Q: A lysine sits among aromatic side chains on the strands of this target, a YjbQ family protein. The binder is a nanobody, numbered sequentially along its chain.

Target: MEFQKITQEIKKINFNSLRTDCDNFFEAVIVKEELNKLTDKLKQFFGAPAFPSKNRLSYSAQELVNGFGGLGPGQSLYLSGEQDALIFAMLWPWKDGVRTTVKIIQK

Starting binder: QWQLVESGGGLVQAGGSLRLSCTASGFTISSYQMGWYRQTAGNEREWVAFIWGSGLTGYADSVKGRFTISRDNAKNTVYLQMNSLKPEDTAVYYCAADLHYSDGRSWGQGTPVTVSS

Predicted structure:
Amino acid sequence: MEFQKITQEIKKINFNSLRTDCDNFFEAVIVKEELNKLTDKLKQFFGAPAFPSKNRLSYSAQELVNGFGGLGPGQSLYLSGEQDALIFAMLWPWKDGVRTTVKIIQK
Amino acid sequence: QWQLVESGGGLVQAGGSLRLSCTASGFTISSYQMGWYRQTAGNEREWVAFIWGSGLTGYADSVKGRFTISRDNAKNTVYLQMNSLKPEDTAVYYCAADLHYSDGRSWGQGTPVTVSS
């Protein structure tokens, strides 16, 4: 799975704003009405979310996420790839209940 | 509360260098994504560089190879080393902390940079 392939497909979604788009990091804000389109695409690329999940994150995944701000209630994490080419997506809902920030990162 | 104070801007000739500093108070920079943005009159703020708590960095294509973001956690300060400056780099430079992704970013007041030909 390639980072550029994922972000090229994700950019077809109507984002509220595109914040950052570079070769190892993508960040955008999406409104609630479009969020299902994003999560459907993420599931296609990453599979089921790694968080929230009934399974605990592996120690290595937890350490990775800690270096990128950690996870908390209401947040979601998608993981894919091998150790040296790991790609992950994090979703942070805003307090307004309308917007969500997505970040897609290649380690 | 949370504050960011930029410094180090000024007038410099093309080909020159500047180092911008951004000192944070009220929070620990190593726990957050920190970034530099720049803005010219009448335009939106343009992303320049970021640094994560992990140490991962990223750069806009227009500055890649010329600018370097770094940090000093003991001083709670993020730096932007700007080399090989061009007149197109003229802007007000803003430091940003990604505070509570759901509420947007915290911004400093900005530090102006002018690159003369």
């Amino acid at each position: 799975m390639e980072f550029q392939k994922i972000t090229q497909e994700i950019k077809k979604i109507n984002f509220n704003s595109l914040r950052t788009d570079c070769d190892n990091f993508f960040e955008a804000v999406i409104v609630k009405e479009e969020l299902n389109k994003l999560t459907d695409k993420l599931k296609q690329f990453f599979g089921a979310p790694a968080f929230p999940s009934k399974n605990r994150l592996s120690y290595s995944a937890q350490e990775l996420v800690n270096g990128f701000g950690g996870l908390g209630p209401g947040q979601s994490l998608y993981l894919s790839g091998e150790q040296d080419a790991l790609i992950f997506a994090m979703l942070w809902p805003w307090k307004d209940g309308v917007r969500t920030t997505v970040k897609i990162i290649q380690k | 509360q949370w504050q960011l104070v930029e410094s180090g801007g000024g007038l410099v000739q093309a080909g020159g260098s500047l180092r911008l500093s951004c000192t944070a108070s009220g929070f620990t920079i190593s726990s957050y994504q920190m970034g530099w943005y720049r803005q010219t009159a009448g335009n939106e703020r343009e992303w320049v560089a970021f640094i994560w708590g992990s140490g991962l960095t990223g750069y806009a294509d227009s500055v890649k190879g010329r600018f370097t973001i770094s940090r000093d956690n003991a001083k709670n300060t993020v730096y932007l080393q700007m080399n090989s400056l061009k007149p197109e780099d003229t802007a007000v430079y803003y430091c940003a902390a990604d505070l509570h992704y759901s509420d947007g970013r915290s911004w400093g007041q900005g530090t102006p940079v002018t690159v003369s030909s």

What meets that lysine?

A: Binder Q33 hydrogen-bonds to it, target K103, and binder D98 forms a salt bridge with it. All structures and binding outcomes here are predictions, with no measurements behind them.

Q: In CDR3, D98 also lies near the like-charged target E27. Would a D98Q mutant bind better than the parent sequence?

A: Probably not; it is predicted to fall short. No reliable pose emerges. Losing the salt bridge may cost more than easing the repulsion saves.

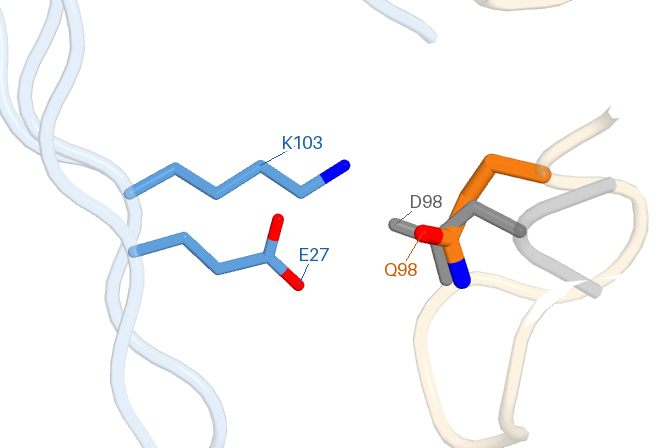
D98Q near target E27 and K103, with the old side chain gray, the new one orange and target residues blue. These views use one predicted model apiece and draw its polar contacts as dashes; a bond that most other predictions lack is treated as absent in the text.

Q: S54 in CDR2 rests against target G67 and F68, while R105 in CDR3 pairs with target E27 and touches R19. How would affinity compare with S54N plus R105F?

A: It is predicted to be lower. The pose is uncertain, and the two substitutions' effects cannot be separated here.

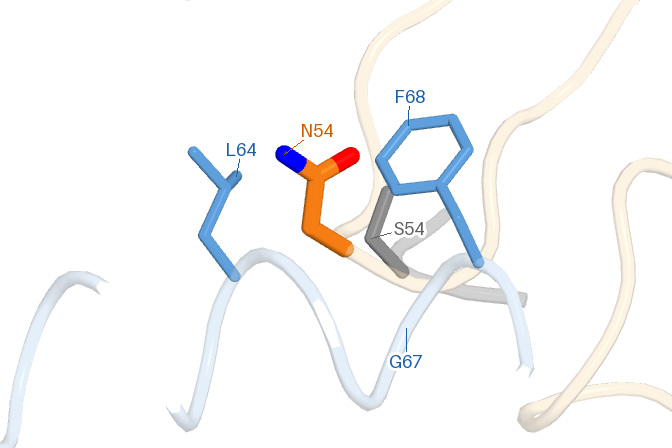
S54N with target L64, G67 and F68.

Q: S54 also makes a backbone hydrogen bond to target G67. Is S54G expected to enhance or reduce affinity?

A: Neither is expected, so the parent sequence stays. The glycine only grazes G67, which suggests that serine's contacts add little here.

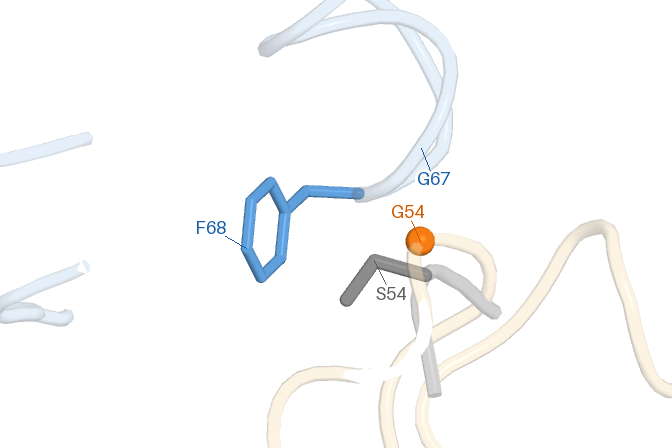
S54G beside target G67 and F68.

Q: Would D98Y, replacing the partner of target K103, beat the parent sequence?

A: Probably not; modelled binding is weaker, with no dependable pose. Tyrosine is bulky and, like glutamine, lacks the charge that K103 seems to favor.

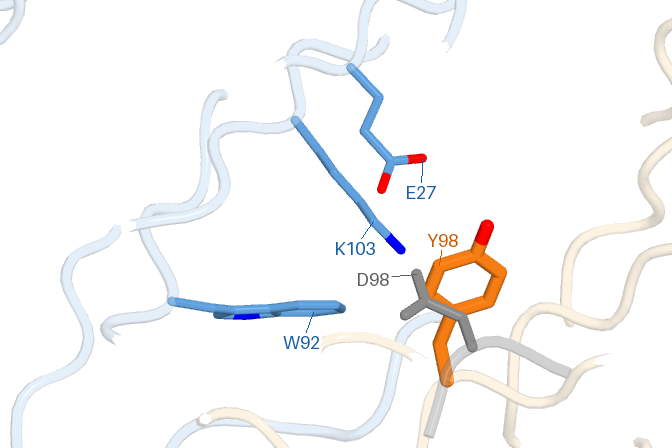
D98Y with target E27, W92 and K103.

Q: Imagine S54G, beside target G67 and F68, combined with G104S, where CDR3 brushes target R19. How would affinity compare?

A: It is predicted to be higher, and both substitutions enter the parent sequence. The binder shifts: G54 and G55 bond to the backbone of target G67, W47 meets target F25, and W52 moves from F25 to target W92. Links to target D23 and N24 are lost. S104 has no lasting contact, so although S54G alone is neutral, the contacts don't explain what G104S adds.

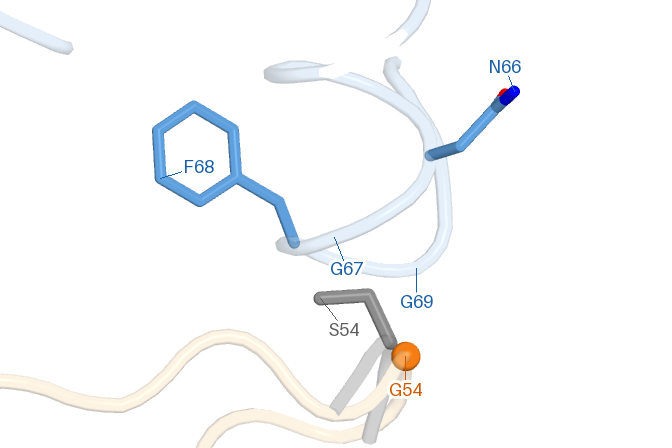
S54G near target G67 and F68, with the old binder laid onto the new pose.

Q: I29 in CDR1 has no consistent target contact, and H100 in CDR3 leans on target W92. Is I29V with H100D enhancing or reducing?

A: It is expected to be strongly reducing, and no clear pose forms. Losing ring packing against W92 could be responsible, but I29V may contribute.

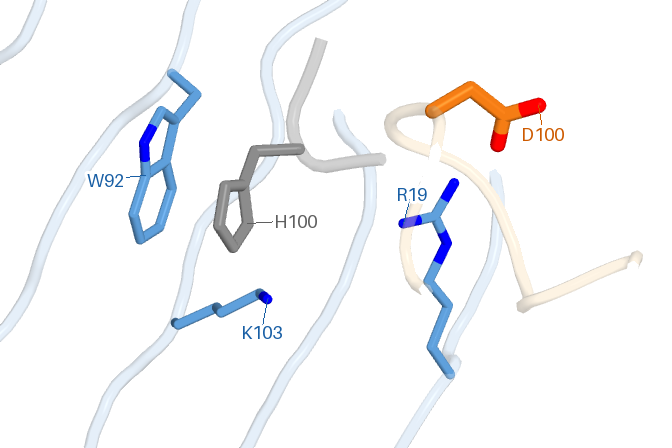
H100D near target R19, W92 and K103, with the mutant laid onto the earlier pose.

Q: D98 now pairs with target R19 and K103, and S102 in CDR3 skims target R19 and W94. Would D98N with S102P beat the parent sequence?

A: Probably not; it is predicted to fall far short, with no settled pose. The lost charge, proline's constraint on the loop, or both could explain it.

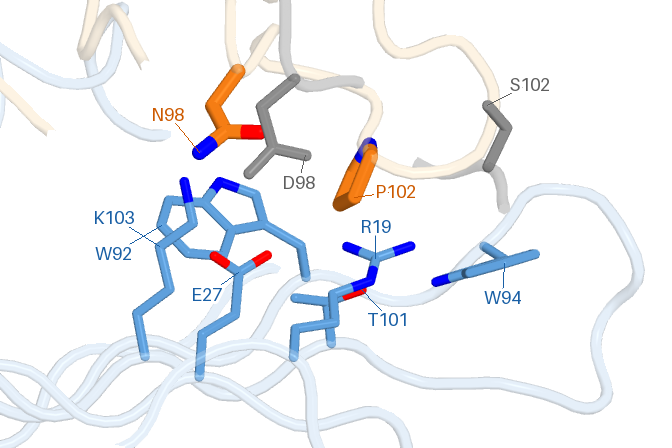
D98N and S102P with target R19, W94 and K103.

Q: How would affinity compare with only S102V, at that light contact with target R19 and W94?

A: Computed affinity is much lower. Valine just reaches target K95, and the binder shifts, gaining some contacts but losing G54's bond to target G67 and W52's packing against target W92. A branched side chain may distort CDR3.

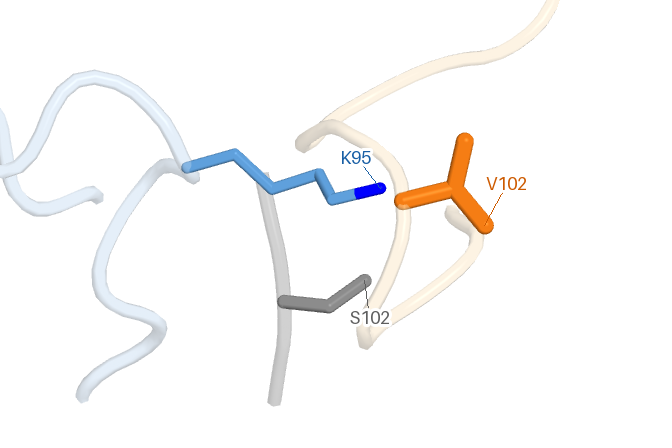
S102V and target K95, with the old binder laid onto the new pose.

Q: F50 in CDR2 lies against target F25 and I105. Is F50V enhancing or reducing?

A: It is expected to be reducing. Valine keeps F25 but loses I105, and neighboring contacts rearrange. It is probably too short to span this hydrophobic patch.

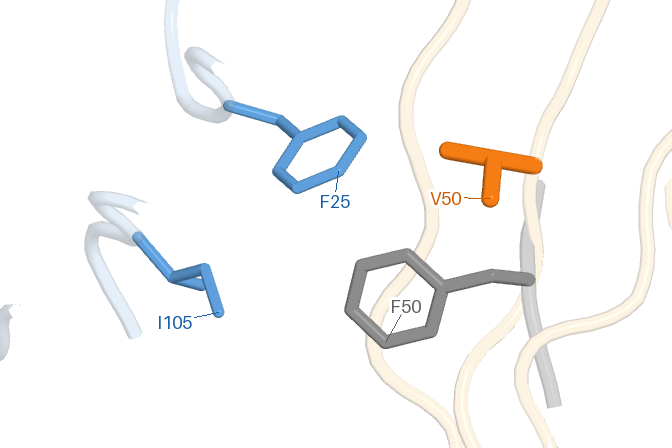
F50V with target F25 and I105.

Q: G58 in CDR2 makes no stable target contact. Would G58S beat the parent sequence?

A: Probably not; predicted binding is weaker. Serine hydrogen-bonds to target N24, but the pose shifts, separating binder W47, W52 and G55 from target F25, W92 and G67, respectively. The polar contact may draw the binder into a poorer position.

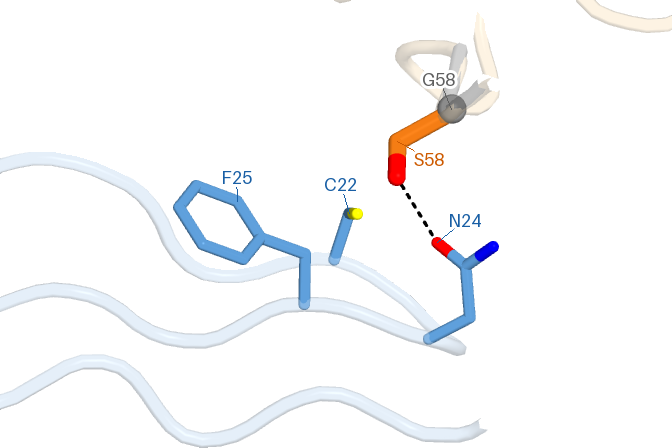
G58S near target C22, N24 and F25, with the old binder laid onto the new pose.

Q: Imagine D98A, at the aspartate bridging target R19 and K103. How would affinity compare?

A: It is predicted to be far lower, without a trustworthy pose. Alanine offers neither charge nor side-chain hydrogen bonds. Every replacement tried here removes the carboxylate, which is the likely common cause.

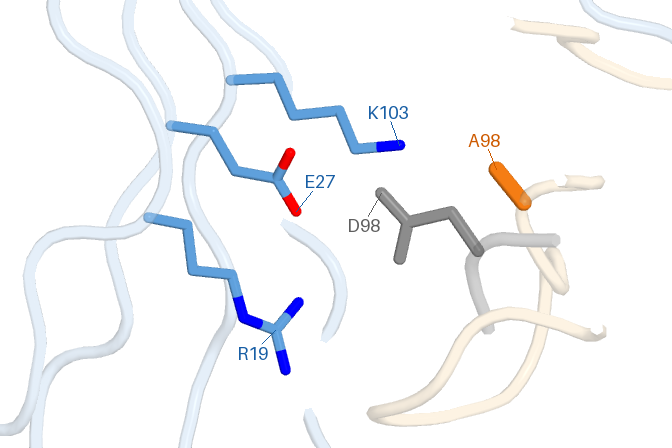
D98A with target R19, E27 and K103.

Q: R105 pairs with target E27 but sits near the positive target R19. Is R105F alone enhancing or reducing?

A: It is expected to be reducing. The ring hardly reaches either residue, and G55 loses its bond to target G67. The salt bridge apparently outweighs the repulsion.

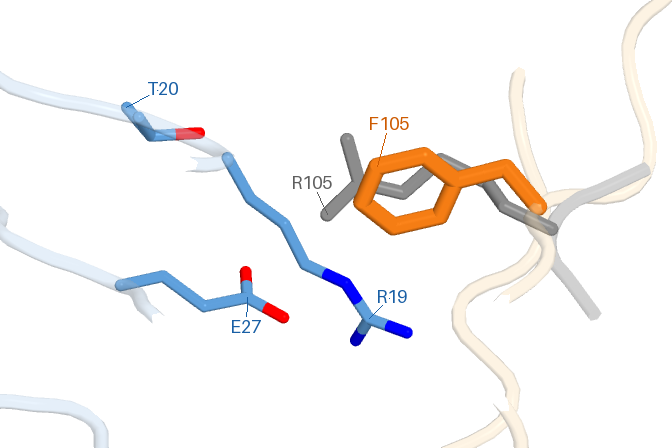
R105F with target R19, T20 and E27.

Q: Y101 in CDR3 hydrogen-bonds to target Q75 and rests on W92, while S102 grazes target R19 and W94. Would Y101V with S102L beat the parent sequence?

A: Probably not; modelled binding is far weaker and the pose unresolved. Losing the tyrosine may matter, but S102V suggests that leucine could be harmful by itself.

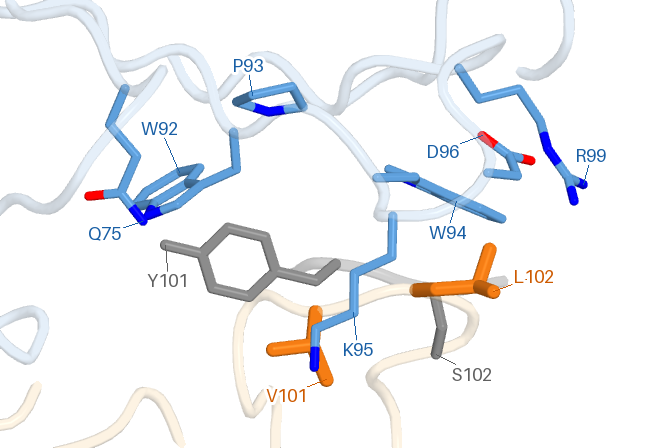
Y101V and S102L with target Q75, W92 and W94.

Q: Imagine G58T, again at the glycine with no steady partner. How would affinity compare?

A: It is predicted to be much higher, and G58T joins the parent sequence. Threonine nestles against target I105. Binder W52 trades target K103 for F88, G54 bonds to the backbone of target F68, and L56 reaches target L64. Threonine's extra methyl group plausibly supplies hydrophobic packing that serine cannot.

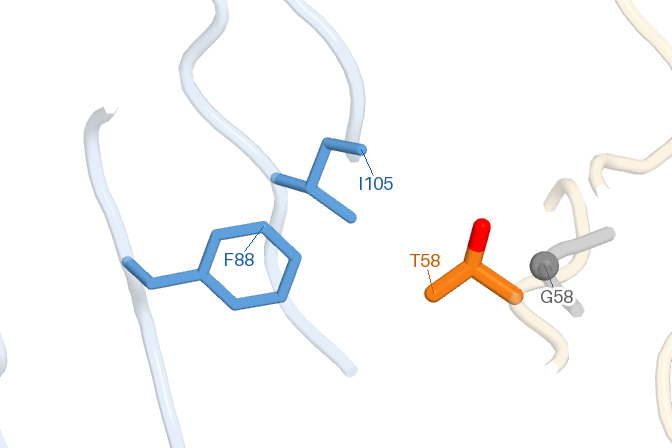
G58T with target F88 and I105.

Q: The backbone of G54 now bonds to target G67 and F68, and that of Y59, also in CDR2, to target N24. Is G54K with Y59F enhancing or reducing?

A: It is expected to be reducing. F59 keeps its bond. K54 holds target G67 and touches G69, but loses the F68 bond. That loss may be the cause, though neither substitution is isolated.

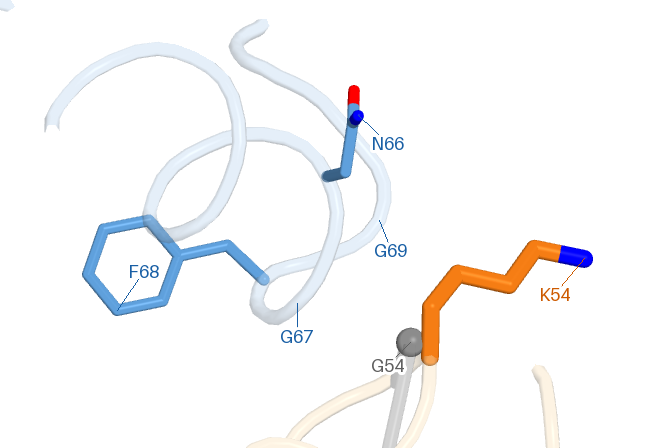
G54K with target G67, F68 and G69.

Q: Would G54S, restoring serine opposite target G67 and F68, beat the parent sequence?

A: Probably not; it is predicted to fall far short, with no convincing pose. Serine and glycine come out even in the starting design, so context matters. The closer backbone pairing may now require glycine's small size and flexibility.

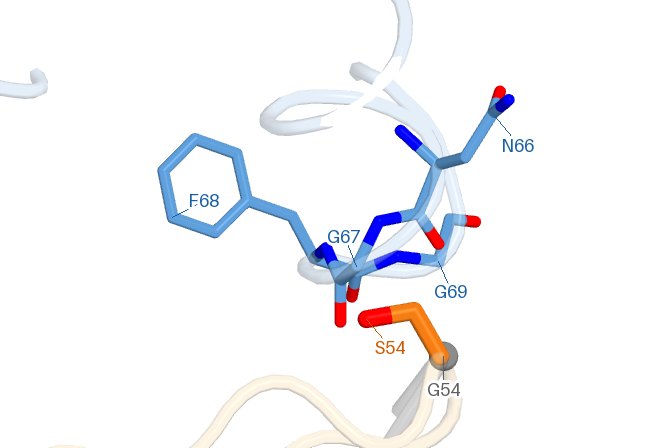
G54S near target G67 and F68, with the mutant laid onto the earlier pose.

Q: Which design is best overall?

A: The one carrying S54G, G58T and G104S. It is predicted to bind far better than the start, with a confidently modelled interface.

Its sequence: QWQLVESGGGLVQAGGSLRLSCTASGFTISSYQMGWYRQTAGNEREWVAFIWGGGLTTYADSVKGRFTISRDNAKNTVYLQMNSLKPEDTAVYYCAADLHYSDSRSWGQGTPVTVSS

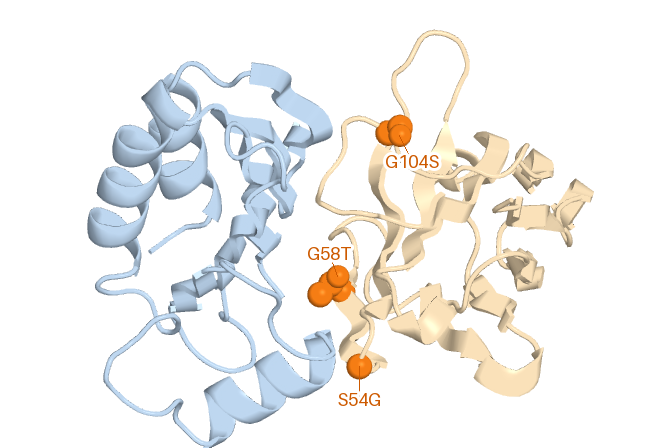
The final complex, with the target pale blue, the binder pale orange and side chains that differ from the start as orange spheres.

Q: What does this target want from a binder?

A: The predictions favor a CDR2 that pairs its backbone with target G67 and F68 at a helix end, with glycine at binder position 54. They also favor covering the hydrophobic strands, with F50 against target F25 and I105, and threonine at 58 against I105. W47, W52 and L56 extend that packing, though no mutant tests them.

In CDR3, they favor negative D98 facing target K103 and positive R105 facing target E27, despite like charges nearby. Rings at 100 and 101 suit target W92, although that evidence comes from paired substitutions. Position 102 appears best kept small and polar, and S104 helps alongside G54 for reasons that remain unclear.

They argue against removing either charge, shrinking F50, adding hydrophobic bulk at 102, placing serine at 58, or giving position 54 a side chain once the backbones are closely paired.